Client: The target is a DksA/TraR C4-type zinc finger domain-containing protein from Aeromicrobium: MTTELDPAWTAEELSSIRDGLVLAAELLRAELAILDSASAQAVSASTLEVLHDEIDIAEHRAELMQDAVQVENTAAILEQTEHVLARLDLGLYGTCEGCSASIARERLEAFPRATLCMTCVAA

The starting binder is a nanobody: QLQLQESGPGLVKPSETLSLTCTVSGGSISLPYSGWSWIRQPPGKGLEWIGHILASGSAFYNPSLKNRVTISVDTSKNQFSLKLSSVTAADTAVYYCARIDEELDKADSRGQGTLVTVSS

Folding the sequences together gives this model.
Amino acid sequence: MTTELDPAWTAEELSSIRDGLVLAAELLRAELAILDSASAQAVSASTLEVLHDEIDIAEHRAELMQDAVQVENTAAILEQTEHVLARLDLGLYGTCEGCSASIARERLEAFPRATLCMTCVAA
Amino acid sequence: QLQLQESGPGLVKPSETLSLTCTVSGGSISLPYSGWSWIRQPPGKGLEWIGHILASGSAFYNPSLKNRVTISVDTSKNQFSLKLSSVTAADTAVYYCARIDEELDKADSRGQGTLVTVSS
């Protein structure tokens, strides 16, 4: 029984979901470390004598902005992943954090990071 | 950048079926971590979620509408659609289609909306 009756998640199902999210968080943290290193190198280059004219400075500034956007996006996904892991630990997985309604099981099977029901996420 | 555009008749007679199509451009409807939603706003009222579909064809509906609504996806045309049967004047609204980014649990793209009037 699934979907509209929102049966309780089994311990095995929750463990599988948790393991997948733990791995996802590890991969996102590794990606952030790579992105942070690239950003630090770009910042260091801007403080070095290798940037000699207005065009080079403008191009370097654009690179710093792109790196910052990538870092911010990756960090946001990690934050959502860690948020779901915390909710799993609290026994709240599968309930909407906006209104406490059940989140459709089929959606969570496809997208385990969901924490809002469709009404709340669409609003 | 994804763009969503609603299309369909702006006038529907009572008891007939309202039919709308959302065309997705600037990206694929099969994008990973994507859900595709229909939302409406009746005049002077708040937004009401209608339903949500995945590229797989799995659909979820607002319980208040579930007996009258069907949402479908056609990945070959990069479109998803709404059919709402047995309409009344209460179904007059601006209808929007939207993408939900399931990684961020956030609506990140929405069409400009299309007014559908149910006129007796």
């Amino acid at each position: 029984m699934t979907t509209e009756l929102d049966p309780a998640w089994t311990a095995e199902e929750l463990s599988s979901i948790r393991d997948g999210l733990v791995l996802a968080a590890e991969l996102l943290r590794a990606e952030l470390a790579i992105l942070d290193s690239a950003s630090a190198q770009a910042v260091s280059a801007s403080t070095l004598e290798v940037l000699h004219d207005e065009i080079d400075i403008a191009e370097h500034r654009a690179e710093l902005m792109q790196d910052a956007v990538q870092v911010e996006n990756t960090a946001a996904i990690l934050e959502q992943t860690e948020h779901v892991l915390a909710r799993l630990d609290l026994g709240l997985y599968g309930t909407c954090e906006g209104c406490s309604a059940s989140i459709a099981r089929e959606r969570l099977e496809a997208f385990p990071r969901a924490t809002l029901c469709m009404t709340c996420v669409a609003a | 950048q994804l763009q969503l555009q609603e299309s369909g008749p702006g006038l529907v007679k009572p008891s007939e079926t309202l039919s709308l199509t959302c065309t997705v451009s600037g990206g694929s409807i099969s994008l990973p971590y994507s859900g595709w939603s229909w939302i409406r706003q009746p005049p002077g009222k708040g937004l009401e979620w209608i339903g949500h579909i995945l590229a797989s064809g799995s659909a979820f509906y607002n319980p208040s509408l579930k007996n009258r609504v069907t949402i479908s996806v056609d990945t070959s045309k990069n479109q998803f659609s709404l059919k709402l049967s047995s309409v009344t004047a209460a179904d007059t609204a601006v209808y929007y289609c939207a993408r939900i980014d399931e990684e961020l649990d956030k609506a990140d793209s929405r069409g400009q909306g299309t007014l559908v009037t149910v006129s007796s």

Where do they meet?

Consultant: The site includes the target's helical residues Ala76, Ile77, Arg107, Met118, Val121 and Ala122, plus loop residues Phe111 and Arg113 through Leu116. The binder reaches it with its three variable loops, or CDRs, and with framework residues Ile39 and Trp49. Numbering is sequential along each chain, without an antibody scheme. All structures and binding changes here are computed predictions, not observations.

Client: What do Y33T, E103Y and L104M do? The binder's Tyr33, in CDR1, rests against target Phe111. In CDR3, Glu103 touches target Ile77, and Leu104 touches both Ala76 and Ile77.

Consultant: The predicted effect is negative. The variant has no reliable placement on the target, so contacts cannot tell us which change is responsible.

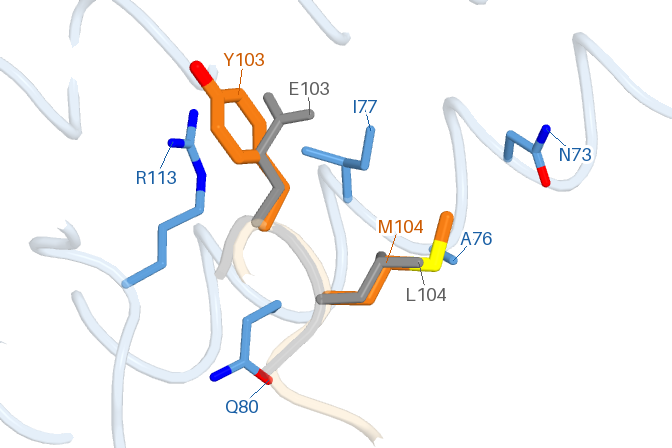
L104M and E103Y near target Ala76, Ile77 and Arg113, with old side chains gray, new ones orange and target residues blue. These views use one predicted model apiece and draw its polar contacts as dashes; the description keeps to bonds found in a majority of the models.

Client: How about Y33V with D105N? Tyr33 meets target Phe111. Asp105, in CDR3, forms a salt bridge with target Arg107, touches Ala114, and hydrogen-bonds to Thr115 and the backbone of Thr115 and Leu116.

Consultant: This pair also has a negative predicted effect, and its binding geometry is uncertain. Asparagine lacks the charge for a salt bridge and valine lacks the aromatic ring, but neither loss is isolated.

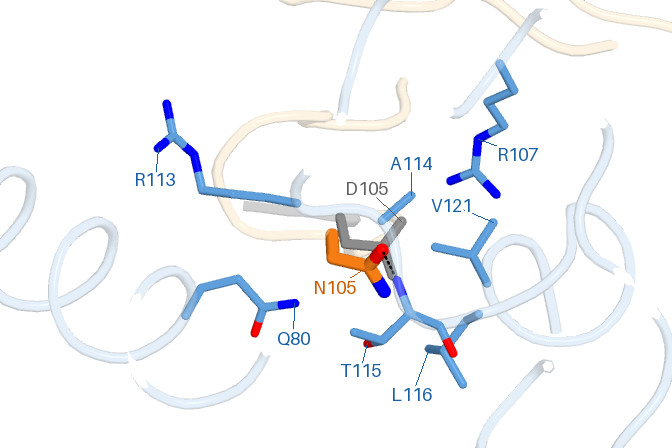
D105N beside target Arg107, Thr115 and Leu116.

Client: And H52I with D105V? His52, in CDR2, lies against target Met118, while Asp105 makes those same polar contacts.

Consultant: The predicted effect is strongly negative. There is no dependable structure to inspect, though a valine side chain cannot hydrogen-bond and might leave the target's loop backbone without a partner. H52I could contribute too.

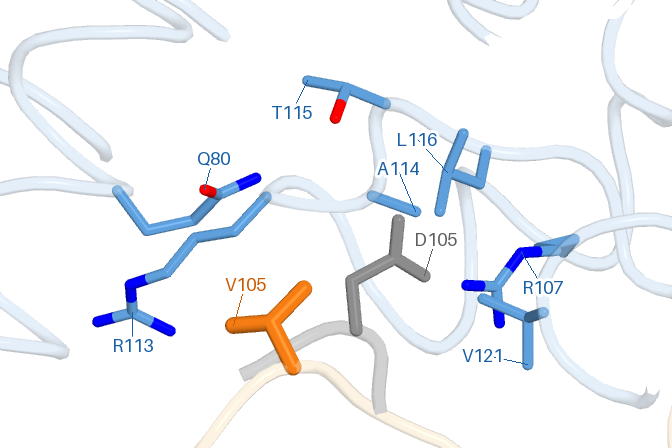
D105V beside target Arg107, Thr115 and Leu116.

Client: L54F and L104Y add aromatic rings where CDR2's Leu54 meets target Phe111 and Leu104 meets target Ala76 and Ile77. What happens?

Consultant: They give a negative predicted effect. The rings may be too bulky, but without a trustworthy model of the complex, that is a guess.

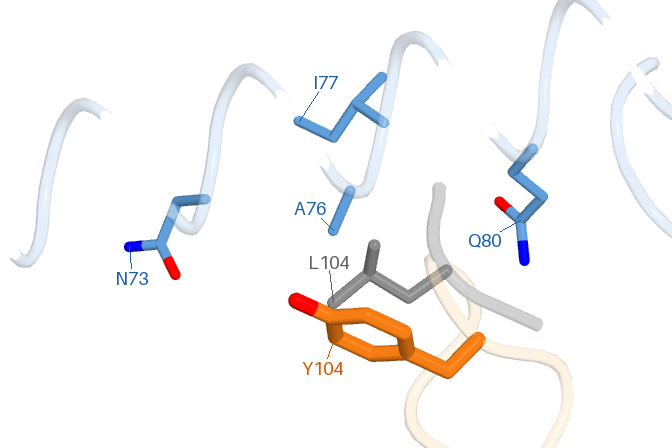
L104Y near target Ala76 and Ile77.

Client: What of I100L, L104I and D105E, all in CDR3? Ile100 touches target Val121, Leu104 the Ala76 and Ile77 patch, and Asp105 target Arg107 and the loop.

Consultant: Here the predicted effect is negative, and the binder's position is unresolved. Each change keeps its chemical class, which suggests that branching or length matters somewhere among them.

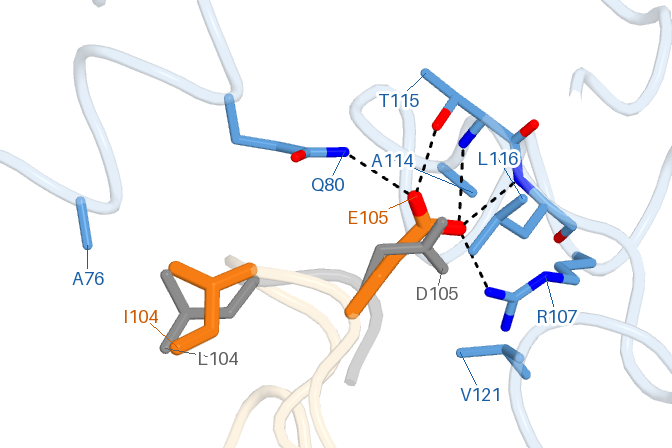
D105E and L104I near target Ala76, Arg107 and Thr115.

Client: And G35A with A107L? Gly35, in CDR1, has no consistent target contact, and the binder's Ala107, in CDR3, only grazes target Val121.

Consultant: The effect is predicted to be negative, so the starting design remains the parent sequence. No convincing arrangement emerges to explain why.

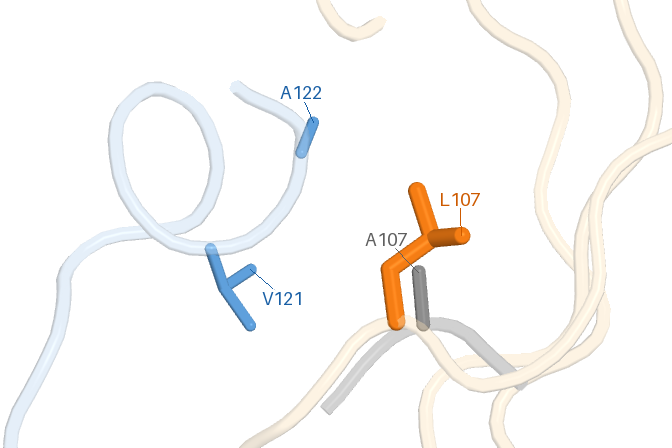
A107L near target Val121 and Ala122.

Client: What about Y33G with L104I? Tyr33 lies on target Phe111, and Leu104 on target Ala76 and Ile77.

Consultant: The predicted effect is positive, and this variant becomes the parent sequence. Gly33 hardly reaches Phe111, while Ile104 keeps the helix contacts. Perhaps the tyrosine ring is dispensable, or isoleucine fits the helix better. L104I also appears in an unfavorable variant, so its companions seem to matter.

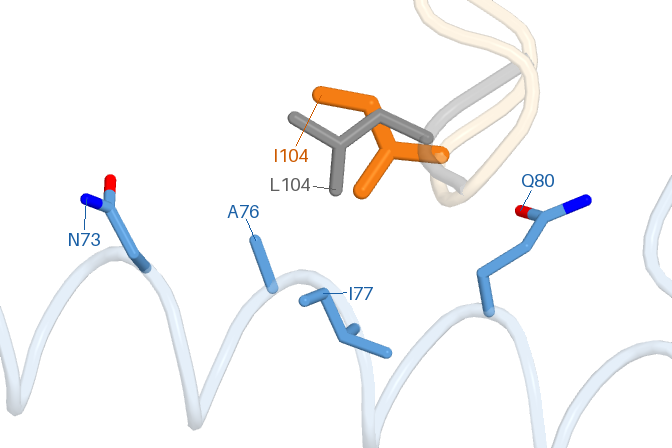
L104I near target Ala76 and Ile77.

Client: How do E103D and D105S fare? In this parent sequence, Glu103 touches target Ile77 and pairs with Arg113. Asp105 pairs with target Arg107, contacts Ala114 and Leu116, and bonds to the loop backbone.

Consultant: The predicted effect is roughly neutral, and the parent sequence stays. Asp103 keeps the contacts of Glu103. Ser105 retains only the hydrogen bonds to the backbone of target Thr115 and Leu116, and binder Phe60 loses touch with target Ala104. The salt bridge from position 105 therefore looks expendable.

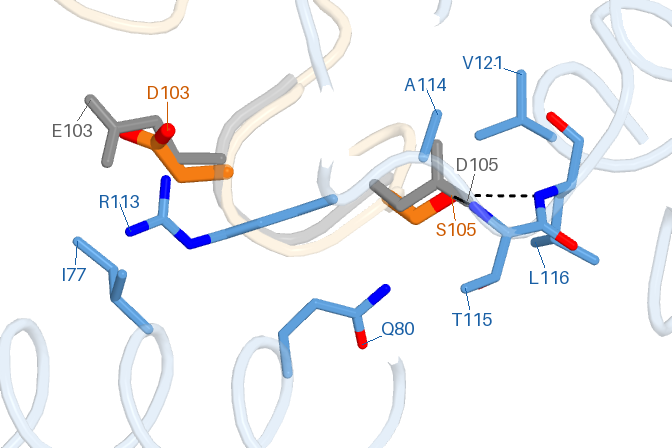
D105S and E103D near target Ile77, Arg113, Thr115 and Leu116.

Client: Suppose D105S comes with D101N instead? Asp105 starts with the same contacts, and Asp101, also in CDR3, has no stable partner on the target.

Consultant: That combination has a positive predicted effect, and both changes are carried forward. Ser105 again holds the target backbone, and Asn101 makes no lasting contact. Removing negative charge might ease repulsion within CDR3 or the cost of shedding water, but the contacts alone do not explain the gain.

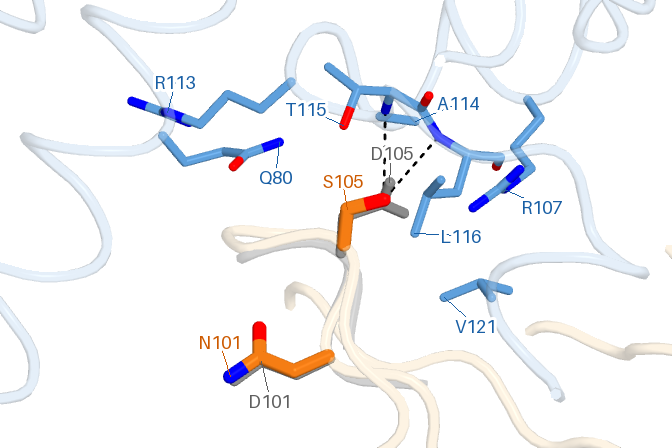
D105S and D101N with target Arg107, Thr115 and Leu116.

Client: What about E103N, I104L and S105D? Glu103 touches target Ile77, Ile104 covers Ala76 and Ile77, and Ser105 bonds to the target's loop backbone.

Consultant: The predicted effect is large and negative. Asn103 and Leu104 keep the helix contacts, and Asp105 regains its bridge to target Arg107, though binder Trp49 loses target Ala122. Undoing the isoleucine or serine may be costly; an added salt bridge does not guarantee a better prediction.

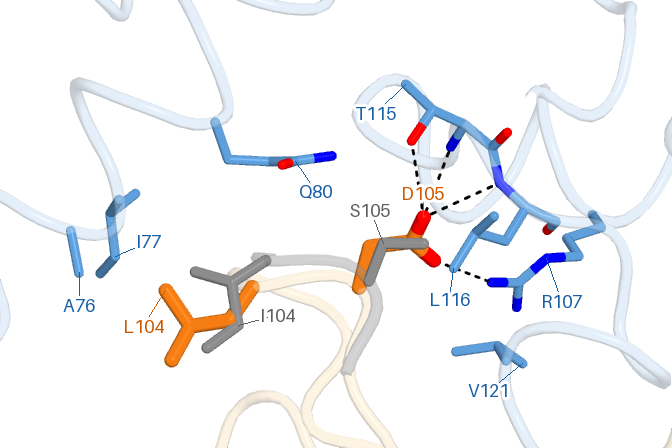
S105D and I104L near target Ala76, Ile77, Arg107 and Thr115.

Client: And K106R with A107Q? The binder's Lys106 and Ala107, in CDR3, each just brush target Val121.

Consultant: Their predicted effect is positive, making this the parent sequence. Arg106 still only brushes Val121, but Gln107 hydrogen-bonds to the backbone of target Val121 and Ala122, and binder Arg110 gains a bond to the Ala122 backbone. Glutamine's reach and amide group plausibly help, although K106R may share the credit.

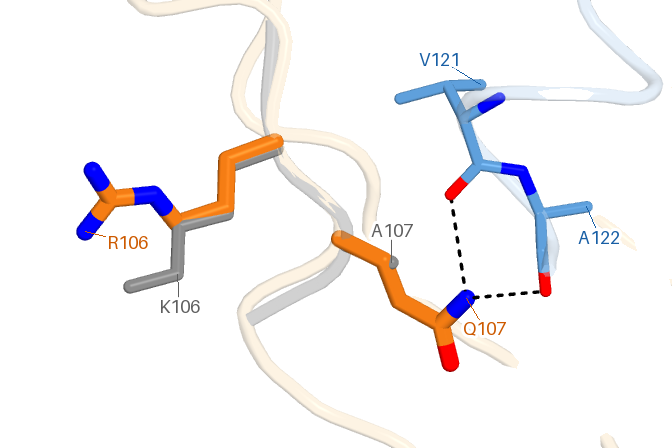
A107Q and K106R near target Val121 and Ala122.

Client: What do S105D and Q107A do? Both old residues bond to target backbone, Ser105 at Thr115 and Leu116, and Gln107 at Val121 and Ala122.

Consultant: A negative effect is predicted. Asp105 keeps the loop bonds and adds the bridge to target Arg107, while binder Ala107 merely skims Val121. The lost glutamine bonds, the cost of burying a charge, or both could be responsible.

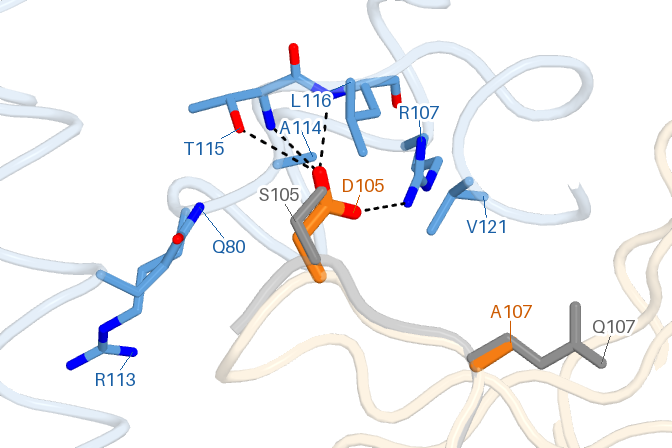
S105D and Q107A near target Arg107, Thr115, Leu116 and Val121.

Client: How about G35S, L54I and F60G? Gly35 has no regular contact, Leu54 meets target Phe111, and Phe60, in CDR2, leans on target Glu106 and Arg107.

Consultant: The predicted effect is positive, and all three enter the parent sequence. Ser35 lightly touches target Phe111 and Met118, Ile54 stays on Phe111, and Gly60 has no steady partner. Binder Ile100 gains target Met118, while binder Gln107 and Arg110 lose their backbone bonds. The binder may settle better around Met118, but these mixed contacts single out no change.

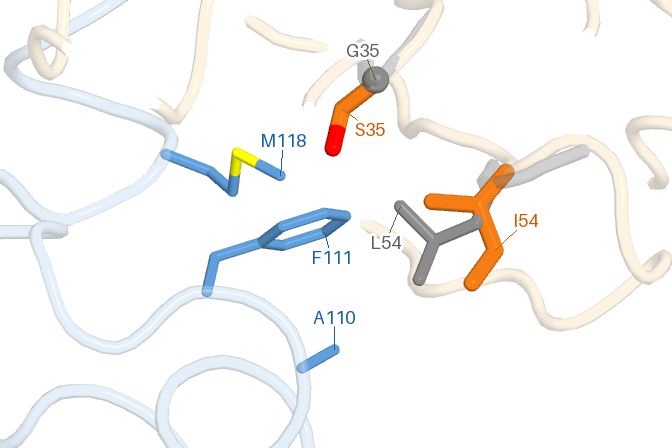
L54I and G35S near target Phe111 and Met118.

Client: And S34M with E102D? Ser34, in CDR1, grazes target Phe111. Glu102, in CDR3, lies against that ring and forms a salt bridge with target Arg107.

Consultant: This variant has a strongly negative predicted effect. Asp102 keeps both interactions, and Met34 finds no stable contact. Binder Ile100 trades target Met118 for Ala122, and the framework gains contacts with target Thr119 and Ala123. The shorter acid may pull the interface out of register, though the methionine could also disturb CDR1.

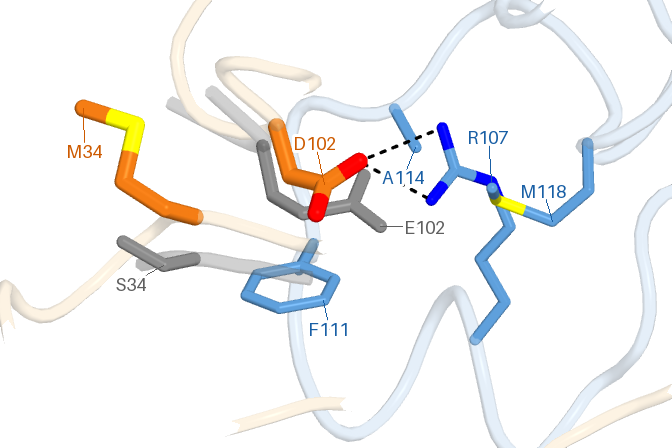
E102D and S34M near target Arg107, Phe111 and Met118.

Client: What happens with H52A and S105Y? His52 sits against target Met118, and Ser105 bonds to the target's loop backbone.

Consultant: The predicted effect is negative by a wide margin. Tyr105 keeps the backbone bonds and presses on target Leu116 and Val121, but the binder shifts. Ala52 now meets target Ala122, Ile54 moves from Phe111 to Met118, and the framework's Ile39 and Trp49 lose Ala122 and Met118 respectively. Removing bulk in one place and adding it in another probably tips the binder.

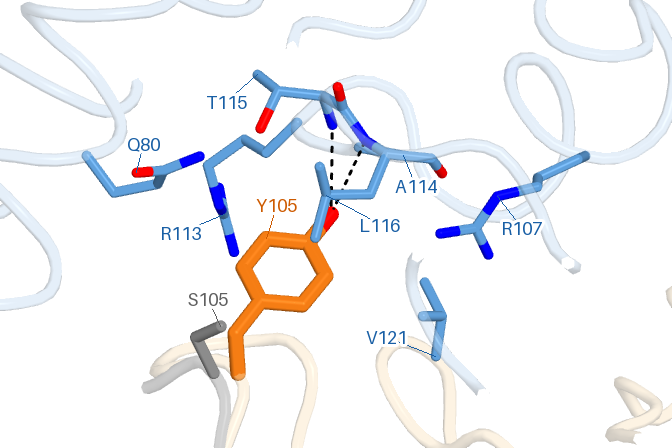
S105Y near target Thr115, Leu116 and Val121, with the old binder laid onto the new pose.

Client: What of S35L and I104H? Ser35 skims target Phe111 and Met118, and Ile104 covers target Ala76 and Ile77.

Consultant: Together they have a strongly negative predicted effect. Leu35 settles against Phe111 as binder Ile54 loses it, and His104 holds only Ala76. Binder Ile100 also loses target Met118 and Ser105 its bond to Thr115, although backbone bonds to Ala122 return. Leucine may crowd Ile54, and histidine may fit the helix poorly.

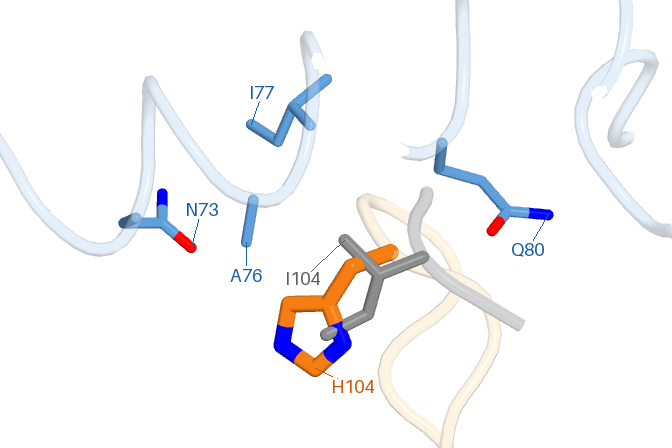
I104H near target Ala76 and Ile77.

Client: And I100V with I104Q? Ile100 touches target Met118 and Val121, and Ile104 again Ala76 and Ile77.

Consultant: The predicted effect is about neutral, so the parent sequence stands. Val100 keeps only Val121, and Gln104 only Ala76. Losing the Met118 and Ile77 contacts is apparently tolerable, so the previous penalty more likely involves Leu35 or histidine's rigid ring.

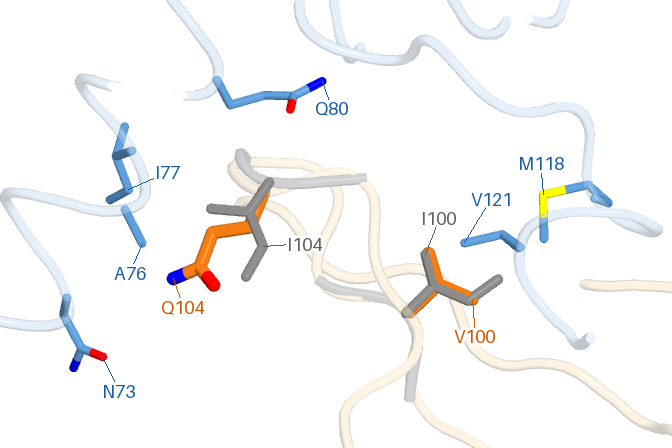
I104Q and I100V near target Ala76, Ile77, Met118 and Val121.

Client: How do E102A and S105D fare? Glu102 pairs with target Arg107 and touches Phe111, while Ser105 bonds to the target's loop backbone.

Consultant: A large negative effect is predicted. Ala102 still touches Phe111, and the bridge to target Arg107 passes to Asp105, which keeps the loop bonds. Binder Ile100 loses target Met118, and Gln107 regains a bond to target Ala122. This suggests that an acid at 105 is a poor substitute for one at 102.

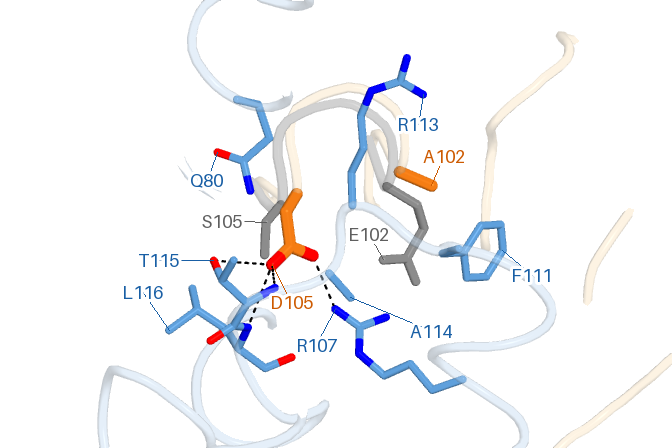
S105D and E102A near target Arg107, Phe111 and Thr115.

Client: Which design is best overall?

Consultant: It is the one carrying Y33G, G35S, L54I, F60G, D101N, L104I, D105S, K106R and A107Q. Its predicted binding is far better than that of the starting design, and its interface is modelled with confidence.

Its sequence is: QLQLQESGPGLVKPSETLSLTCTVSGGSISLPGSSWSWIRQPPGKGLEWIGHIIASGSAGYNPSLKNRVTISVDTSKNQFSLKLSSVTAADTAVYYCARINEEISRQDSRGQGTLVTVSS

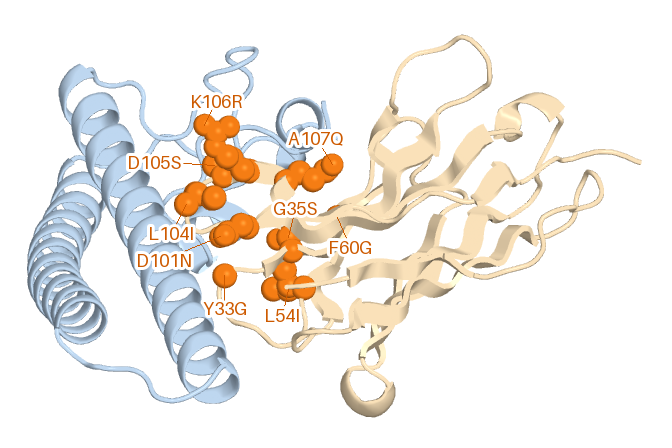
The whole final complex, with the target pale blue, the binder pale orange and side chains that differ from the start as orange spheres.

Client: So what does this target want from a binder?

Consultant: The predictions favor close nonpolar packing around a few polar anchors. The binder's Ile39, Trp49, His52 and Ile100 cover the target's Met118, Val121 and Ala122. Ile54 meets target Phe111, while Glu103 and Ile104 lie along the target helix at Ala76 and Ile77. Valine at 100 with glutamine at 104 is tolerated.

For anchors, they favor glutamate at binder position 102, paired with target Arg107, and a small neutral serine at 105, bonded to the backbone of target Thr115 and Leu116. Binder Gln107 is retained, though its hydrogen bonds come and go, and aromatic rings at 33 and 60 appear unnecessary.

The predictions weigh against shortening the binder's Glu102, replacing His52, putting valine or tyrosine at 105 or restoring aspartate there, and placing leucine at 35 or rings at 54 and 104. Every variant combines changes, so each of these preferences is an inference from combinations.